The target was a LuxR C-terminal-related transcriptional regulator from the Vibrio harveyi group.

Target sequence: KVCQGLSAIIKGDNWLSRKLLDQLVNYYKGKESNNVVDPAIEVELTRREIQVLKMLKEGGSNMEIADSLFISEHTIKSHLYNIFRKLEVKNRTQATSWAKRNL

Starting nanobody, numbered sequentially along its chain: QVQLQESGGGLVQAGGSLRLSCAASGNINDDWLFGWYRQAPGKEREFVAGIDRVNPDLADSVKGRFTISRDNAKNTVYLQMNSLKPEDTAVYYCAAFDLRTRQKYWGQGTQVTVSS

Modelled complex:
């Protein structure tokens, strides 16, 4: 059963999306751990990036998030850039939608 | 209920150092966020430094001169301030944030005065 998910990845059709591939890997890990797979681990979000996403879910501006998380405005922008890259989203609205579905 | 008490402020000559402490009391755990802000007379409060469980962040104006750390066993956050300049003169406030409840807490502030 563990090998079935890896087998699908190894057979390696390029049509598999990165998100679908991540879901297949996490199905394998979920069976091994006996727990629901954490979507934030699937996309390799850091603890700090998860905190930012949770604040985005609540509708905060960059300045409001930075003030709440005790980080600089430069740092919040850096986190958002990395979040957008890791989630493969284009903008804040899409990142917020991801956070509402997964966090 | 969480209370924050700053200490370590005072008068220091330019180029000197001070270490501020912020002792937190109440129902606090390692997942709380802590930060330092400062407010000079006639100016807006500004971010100085913050720290989550392990990772510090510093405002550009103090990077390389200040460091922030925490001792979770003592529920205490420190701001080490080196190479102090007169423009660092301000009241320094400790702040804490509970991500779960969205409650923010402020200390009463400690004065730092840097003479030329």
């Amino acid at each position: 059963k563990v090998c079935q998910g890896l087998s699908a990845i190894i057979k390696g059709d390029n049509w598999l999306s990165r998100k679908l591939l991540d879901q297949l890997v996490n199905y394998y890990k979920g069976k091994e751990s006996n727990n629901v797979v954490d979507p934030a681990i699937e996309v390799e979000l850091t603890r700090r990036e998860i905190q930012v996403l949770k604040m985005l879910k609540e509708g905060g501006s960059n300045m409001e998030i930075a003030d709440s998380l005790f980080i600089s405005e430069h740092t919040i922008k850096s986190h958002l850039y990395n979040i957008f890259r890791k989630l493969e989203v284009k903008n804040r609205t899409q990142a917020t939608s991801w956070a509402k579905r997964n966090l | 209920q969480v209370q924050l008490q700053e200490s370590g402020g005072g008068l220091v000559q330019a180029g000197g150092s001070l270490r501020l402490s912020c002792a937190a009391s109440g129902n606090i755990n390692d997942d709380w966020l802590f930060g330092w802000y400062r407010q000079a007379p006639g100016k807006e409060r500004e971010f100085v430094a913050g720290i989550d469980r392990v990772n510090p962040d510093l405002a550009d104006s103090v990077k390389g001169r200040f460091t922030i750390s925490r001792d979770n066993a003592k529920n205490t956050v420190y701001l080490q301030m080196n190479s102090l300049k007169p423009e660092d003169t301000a009241v320094y406030y400790c702040a804490a944030f509970d991500l779960r409840t969205r409650q923010k807490y402020w200390g009463q502030g400690t004065q730092v005065t840097v003479s030329s």

All structures and changes in binding described here were computed, and none was measured.

The first trial changed the binder by D31W and F34Y, and predicted binding was reduced. In CDR1, D31 had formed a salt bridge with target R47, while F34 had only grazed target F70. The variant could not be placed confidently on the target, so its contacts were unknown. Either the lost charge or the added bulk may have mattered. The starting design remained the parent sequence, on which trials were built until one improved on it.

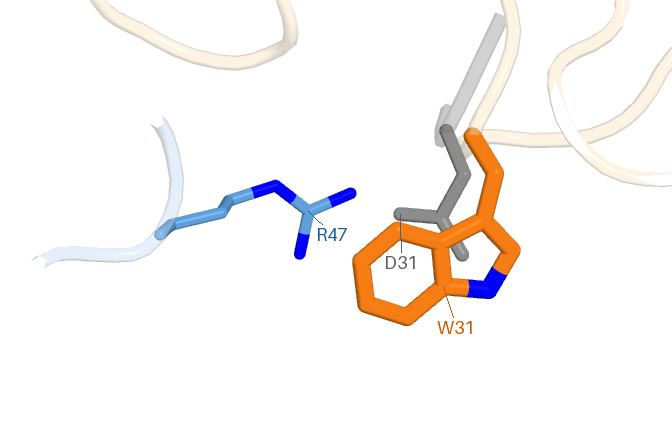
D31W near target R47, overlaid on the parent pose, with the old side chain gray, the new one orange and the target blue. In every panel, a dashed line is a polar contact in that particular model; a bond that most other predictions lack is treated as absent in the text.

The second trial, D57V with R102H and K104Y, was strongly disfavored by the calculation. D57 in CDR2 had hydrogen-bonded to target S72 and T75, while R102 and K104 in CDR3 had formed salt bridges with target E58 and D67, respectively. No reliable pose emerged. Valine cannot make side-chain hydrogen bonds, and neither histidine nor tyrosine offers a dependable positive charge, so several polar links were probably lost together.

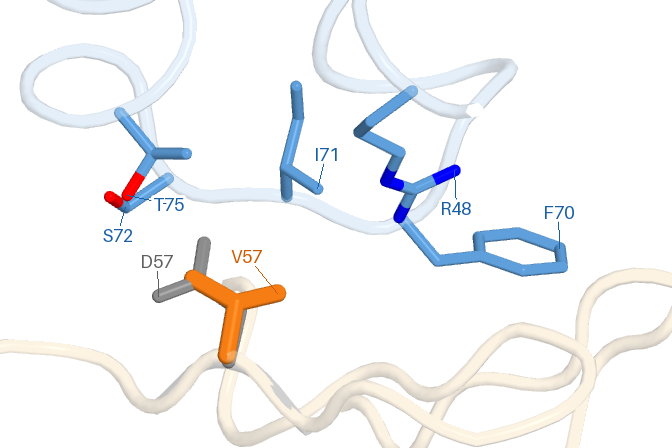
D57V overlaid on the parent pose beside target I71, S72 and T75.

D52F, tried alone, was predicted to destabilize the complex greatly. This CDR2 aspartate had lain against target R48 and paired with its charge. Phenylalanine can stack on arginine, but the variant found no convincing placement, suggesting that a ring was a poor substitute for the small acid.

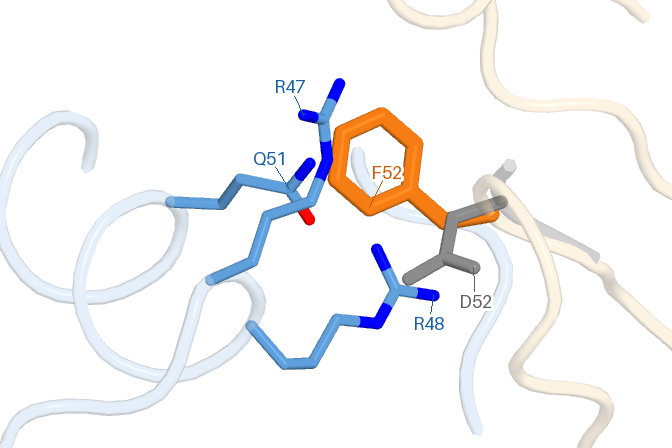
D52F overlaid on the parent pose near target R47, R48 and Q51.

Next, L33W, G35N and R53N were together expected to hurt badly. L33 in CDR1 had rested on target L69 and F70, with G35 just reaching F70. Enlarging both may have crowded this patch, although no trustworthy pose was available to confirm it. Any benefit of removing binder R53 from beside the similarly charged target R47 was hidden.

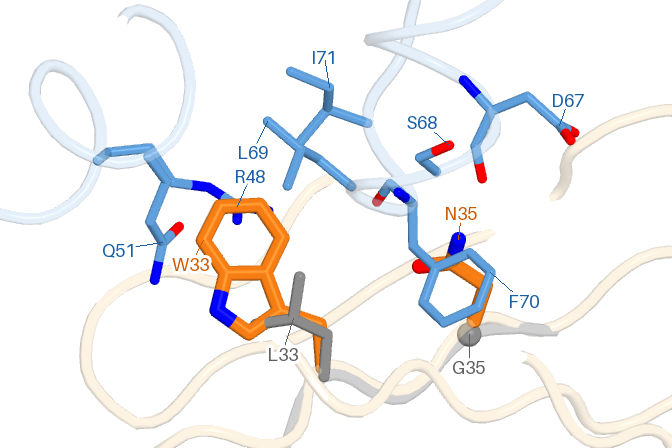
L33W and G35N overlaid on the parent pose around target L69 and F70.

With L33Y alone, predicted binding was reduced. Leucine had supplied a compact nonpolar surface for target L69 and F70, whereas the tyrosine variant had no well-defined pose. A longer, rigid ring with a polar tip may have fitted that space poorly.

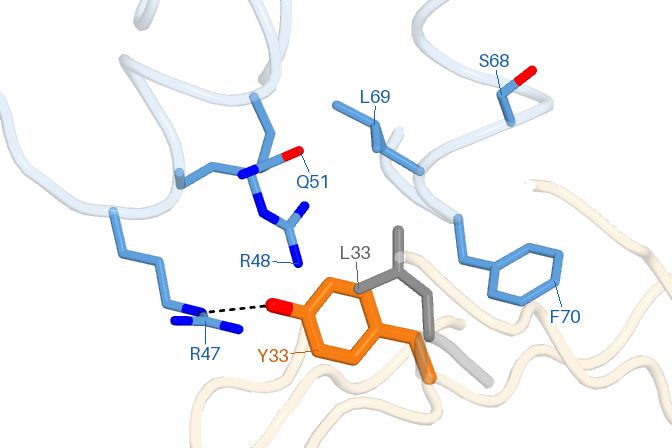
L33Y with target Q51, L69 and F70.

The calculation also disfavored L33I with D52Q. Isoleucine kept the hydrophobic character facing target L69 and F70 but branched closer to the backbone, and glutamine removed the charge that had paired with target R48. The new contacts were uncertain, and the two effects could not be separated.

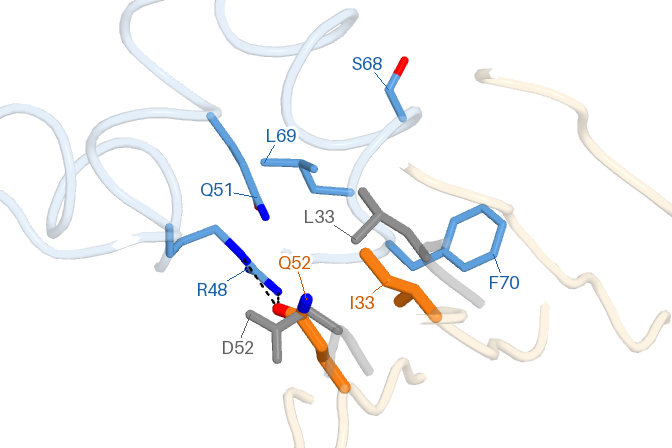
L33I and D52Q near target R48, L69 and F70.

A96V and K104I, both in CDR3, sharply reduced predicted binding. A96 had only brushed target F70, but K104 had both lain against that ring and formed a salt bridge with target D67. Lysine can do both because its hydrocarbon chain ends in a charge. Isoleucine lacks that charge, which may help explain why no dependable pose was found.

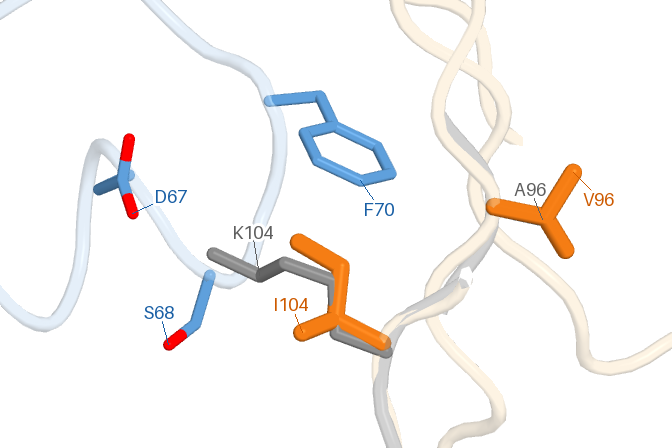
K104I and A96V overlaid on the parent pose by target D67, S68 and F70.

The eighth trial combined L33R, L58F and L99I and was expected to hurt severely. The binder's L33 had contacted target L69 and F70, L58 had skimmed target S72, and L99 had leaned on target Q51. Placing a charge against the nonpolar patch was a plausible cost, but with three changes and an unresolved pose, the cause stayed open.

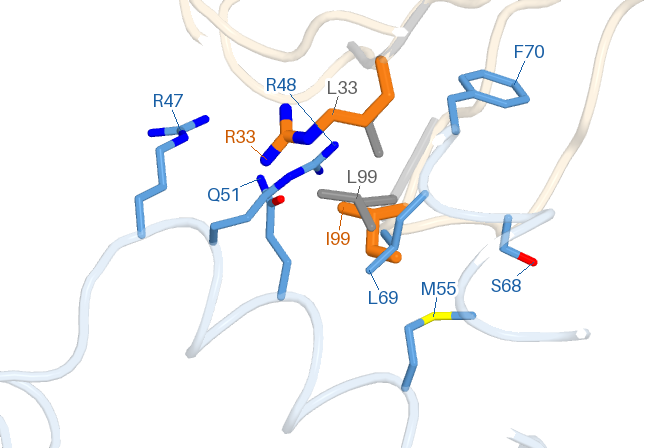
L33R and L99I overlaid on the parent pose near target Q51, L69 and F70.

L33P came next, and predicted binding was improved. Proline contacted target L69 and F70 just as leucine had, so the contacts did not explain the gain. Its compact nonpolar ring may have preserved the packing while restraining CDR1. This variant became the parent sequence.

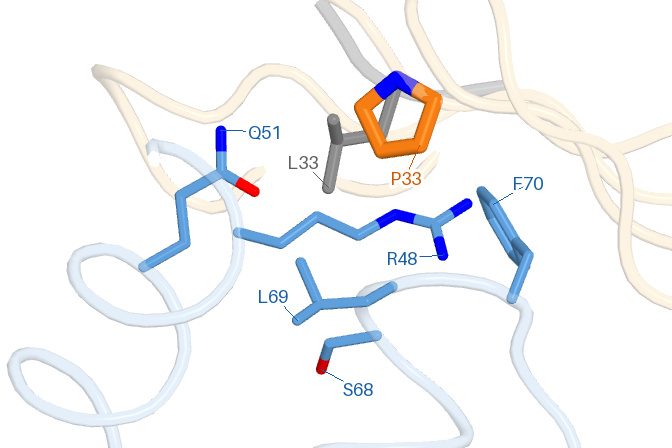
L33P beside target S68, L69 and F70.

P33A with N55D was strongly disfavored by the calculation. P33 had covered target L69 and F70, and N55 in CDR2 had made a backbone hydrogen bond with target R48. The variant could not be positioned reliably. Alanine offered less packing surface, and aspartate, despite the positive arginine nearby, may have altered the loop's shape.

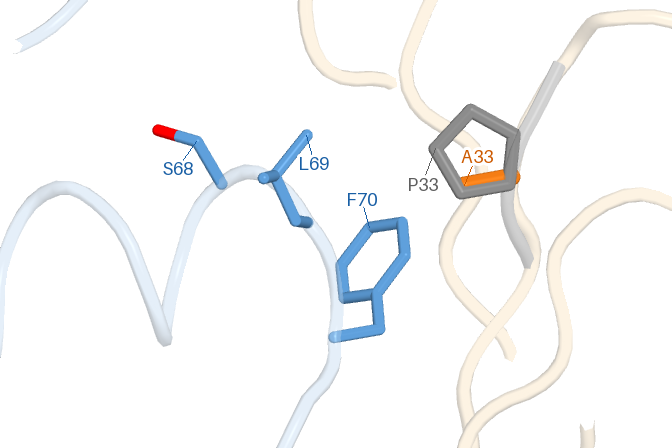
P33A overlaid on the parent pose with target S68, L69 and F70.

Together, P33L, R53L and R102I were predicted to stabilize the complex. The restored L33 again met target L69 and F70. L53 lightly touched target R47, where arginine had brought two positive charges together, and I102 rested against target E58 in place of the salt bridge. Elsewhere, binder D52 gained a salt bridge with target R47 and a hydrogen bond to target Q51, while binder L99 reached target M55. Relief of charge repulsion was a reasonable explanation, though no variant isolated it. All three changes were carried forward.

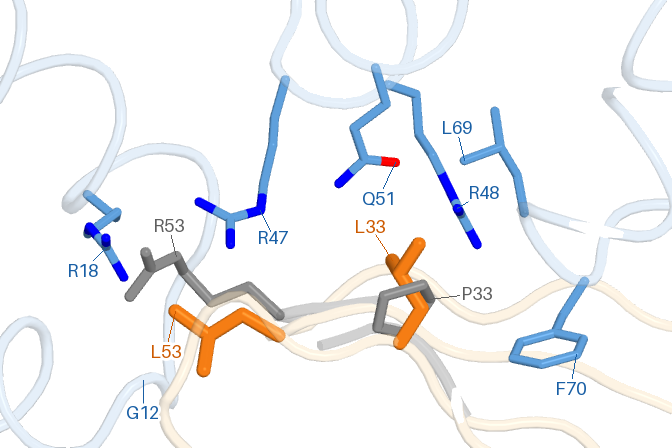
P33L and R53L near target R47, L69 and F70, with the old binder laid onto the new pose.

The twelfth trial, W32I in CDR1 and T101I in CDR3, was expected to help. Neither position had a stable target contact before or after, and binder D31 and D52 both lost their salt bridges with target R47. The contacts thus left the gain unexplained, but suggested that those bridges were dispensable. Both changes entered the parent sequence.

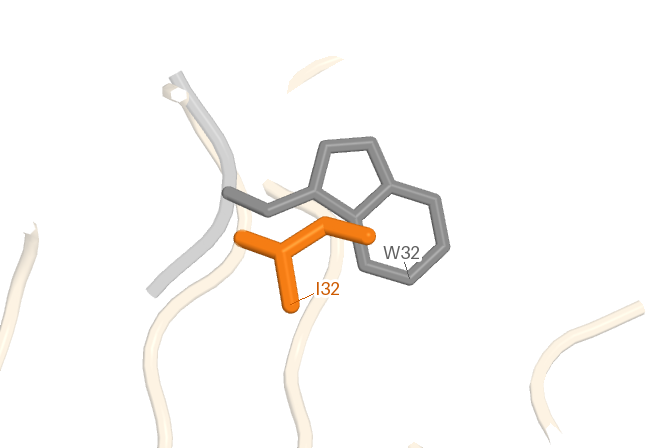
W32I, with no target residue close enough to be drawn.

Predicted binding was greatly reduced by D57E, L58V and F97Y. D57 had fitted against target I71 and T75 while hydrogen-bonding to S72 and T75, and L58 had made only marginal contact. F97 in CDR3 had spanned target M55, S68 and F70. No clear pose remained. Glutamate kept the charge but may have been too long for those hydrogen bonds, and tyrosine's hydroxyl could also have interfered.

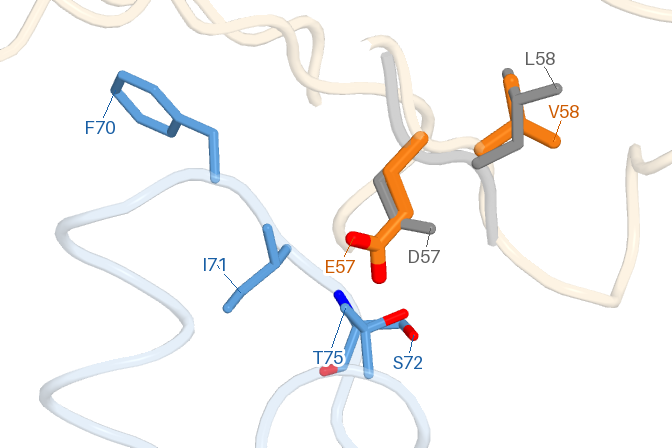
D57E and L58V overlaid on the parent pose near target I71, S72 and T75.

D57R paired with A96F was predicted to destabilize the complex markedly. Arginine put a long hydrogen-bond donor where a short acceptor had met target S72 and T75, and phenylalanine added bulk at the edge of target F70. Either could have accounted for the lack of a credible pose.

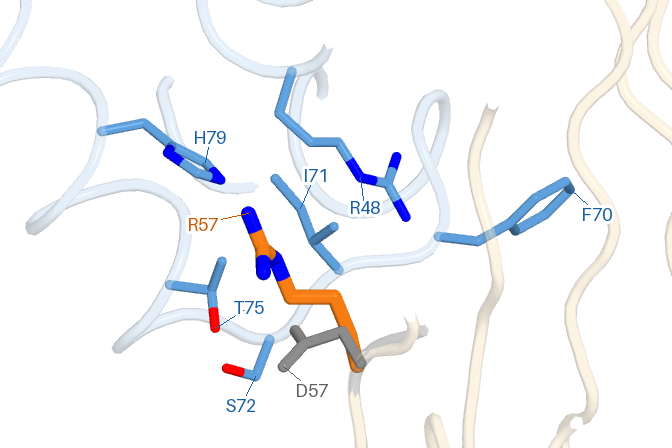
D57R overlaid on the parent pose by target I71, S72, T75 and H79.

The calculation favored N29H with I102L. Position 29 in CDR1 had no persistent target contact with either side chain. L102 lay against target E58 as isoleucine had, and binder N55 gained packing against target R48. A subtle adjustment of fit seemed possible, but neither change could be credited alone. The pair was kept in the parent sequence.

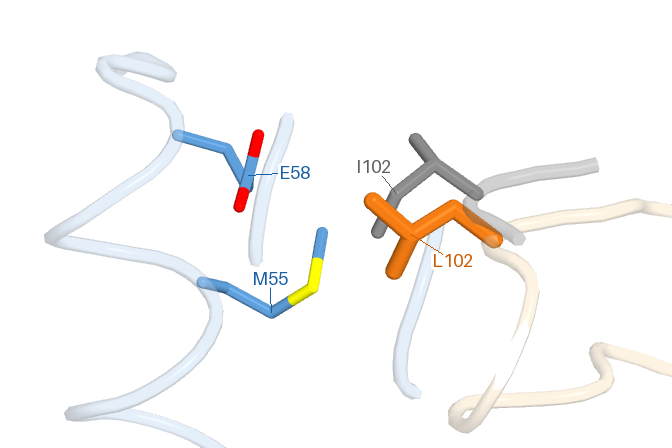
I102L beside target M55 and E58.

N55W and F97I were expected to hurt considerably. N55 had held target R48 through packing and a backbone hydrogen bond, and F97 had covered target M55, S68 and F70. The new arrangement was uncertain, but tryptophan may have been too large for the first site, or isoleucine too small for the second.

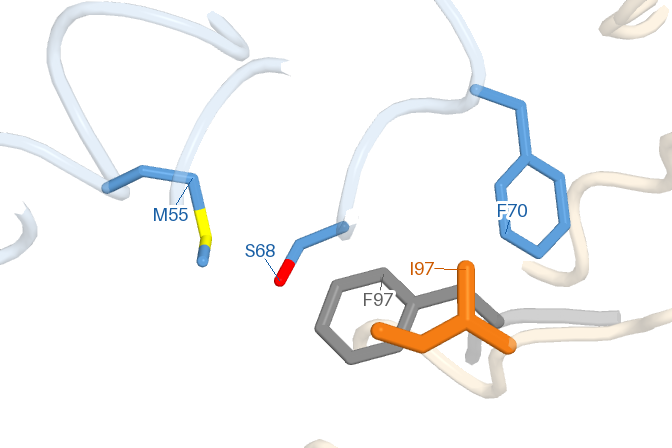
F97I with target M55, S68 and F70.

The single change G50L in CDR2 was heavily disfavored by the calculation. Glycine had sat just within reach of target R48 and F70, and the leucine variant had no settled pose. Light contact at a glycine need not mean spare room, and here a large side chain probably caused crowding.

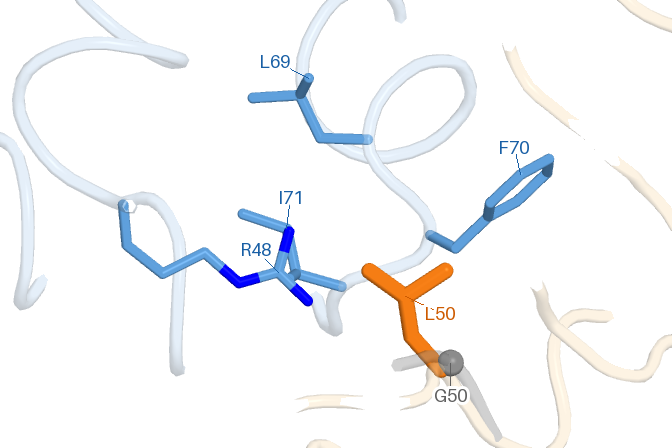
G50L overlaid on the parent pose near target R48, L69, F70 and I71.

With V54I and F97K, predicted binding was much reduced. Position 54 in CDR2 made no lasting target contact in either form. K97 still touched target F70 but lost M55 and S68. Binder D52 also lost its hydrogen bond to target Q51, L53 its packing on target R47, and N55 its backbone hydrogen bond with target R48. Replacing the broad ring with a flexible, charged chain may have loosened the wider interface, although V54I could have contributed.

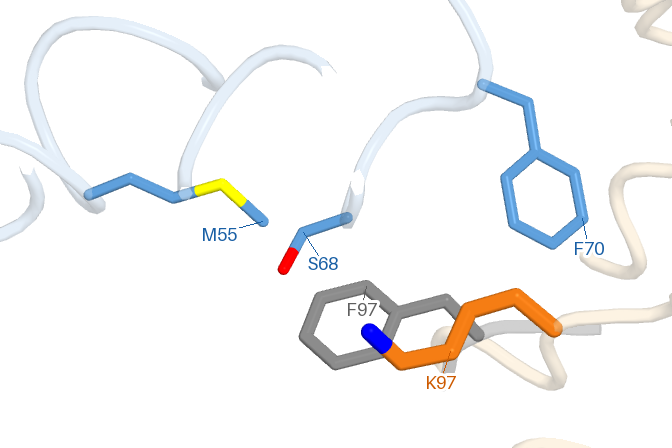
F97K beside target M55, S68 and F70.

The best design came from the fifteenth trial. It differed from the start by N29H, W32I, R53L, T101I and R102L, with greatly improved predicted binding and a confidently modelled interface.

Final sequence: QVQLQESGGGLVQAGGSLRLSCAASGNIHDDILFGWYRQAPGKEREFVAGIDLVNPDLADSVKGRFTISRDNAKNTVYLQMNSLKPEDTAVYYCAAFDLRILQKYWGQGTQVTVSS

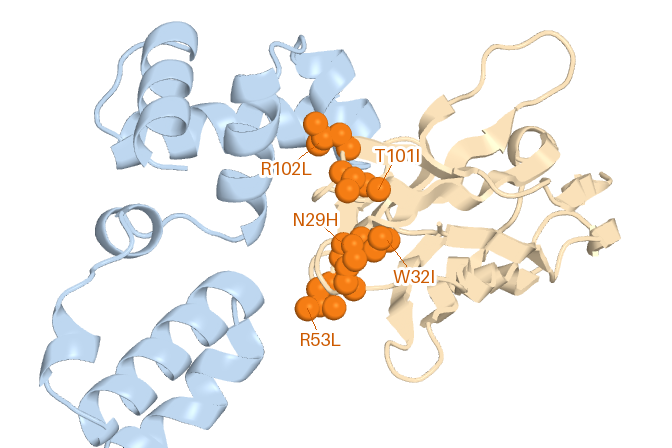
The final complex, with the target pale blue, the binder pale orange and side chains that differ from the start as orange spheres.

Overall, the predictions favored a binder that surrounded target F70 with nonpolar surface, supplied by L33, A95, F97, the stem of K104 and the framework residues Y37 and F47. Of these, Y37, F47 and A95 were never varied. Leucine or proline suited position 33, and every trial replacing F97 fared poorly, though each included other changes.

Around that core, the favored designs kept specific polar partners: binder D52 for target R48 and Q51, N55 for target R48, D57 for target S72 and T75, and Y37 and K104 for target D67. Leucines served at binder positions 53, 99 and 102, against target R47, Q51 with M55, and E58, respectively. The predictions argued most directly against tyrosine at 33, leucine at 50 and phenylalanine at 52. More tentatively, the combined changes argued against replacing D57 or K104, or leaving a positive charge beside target R47.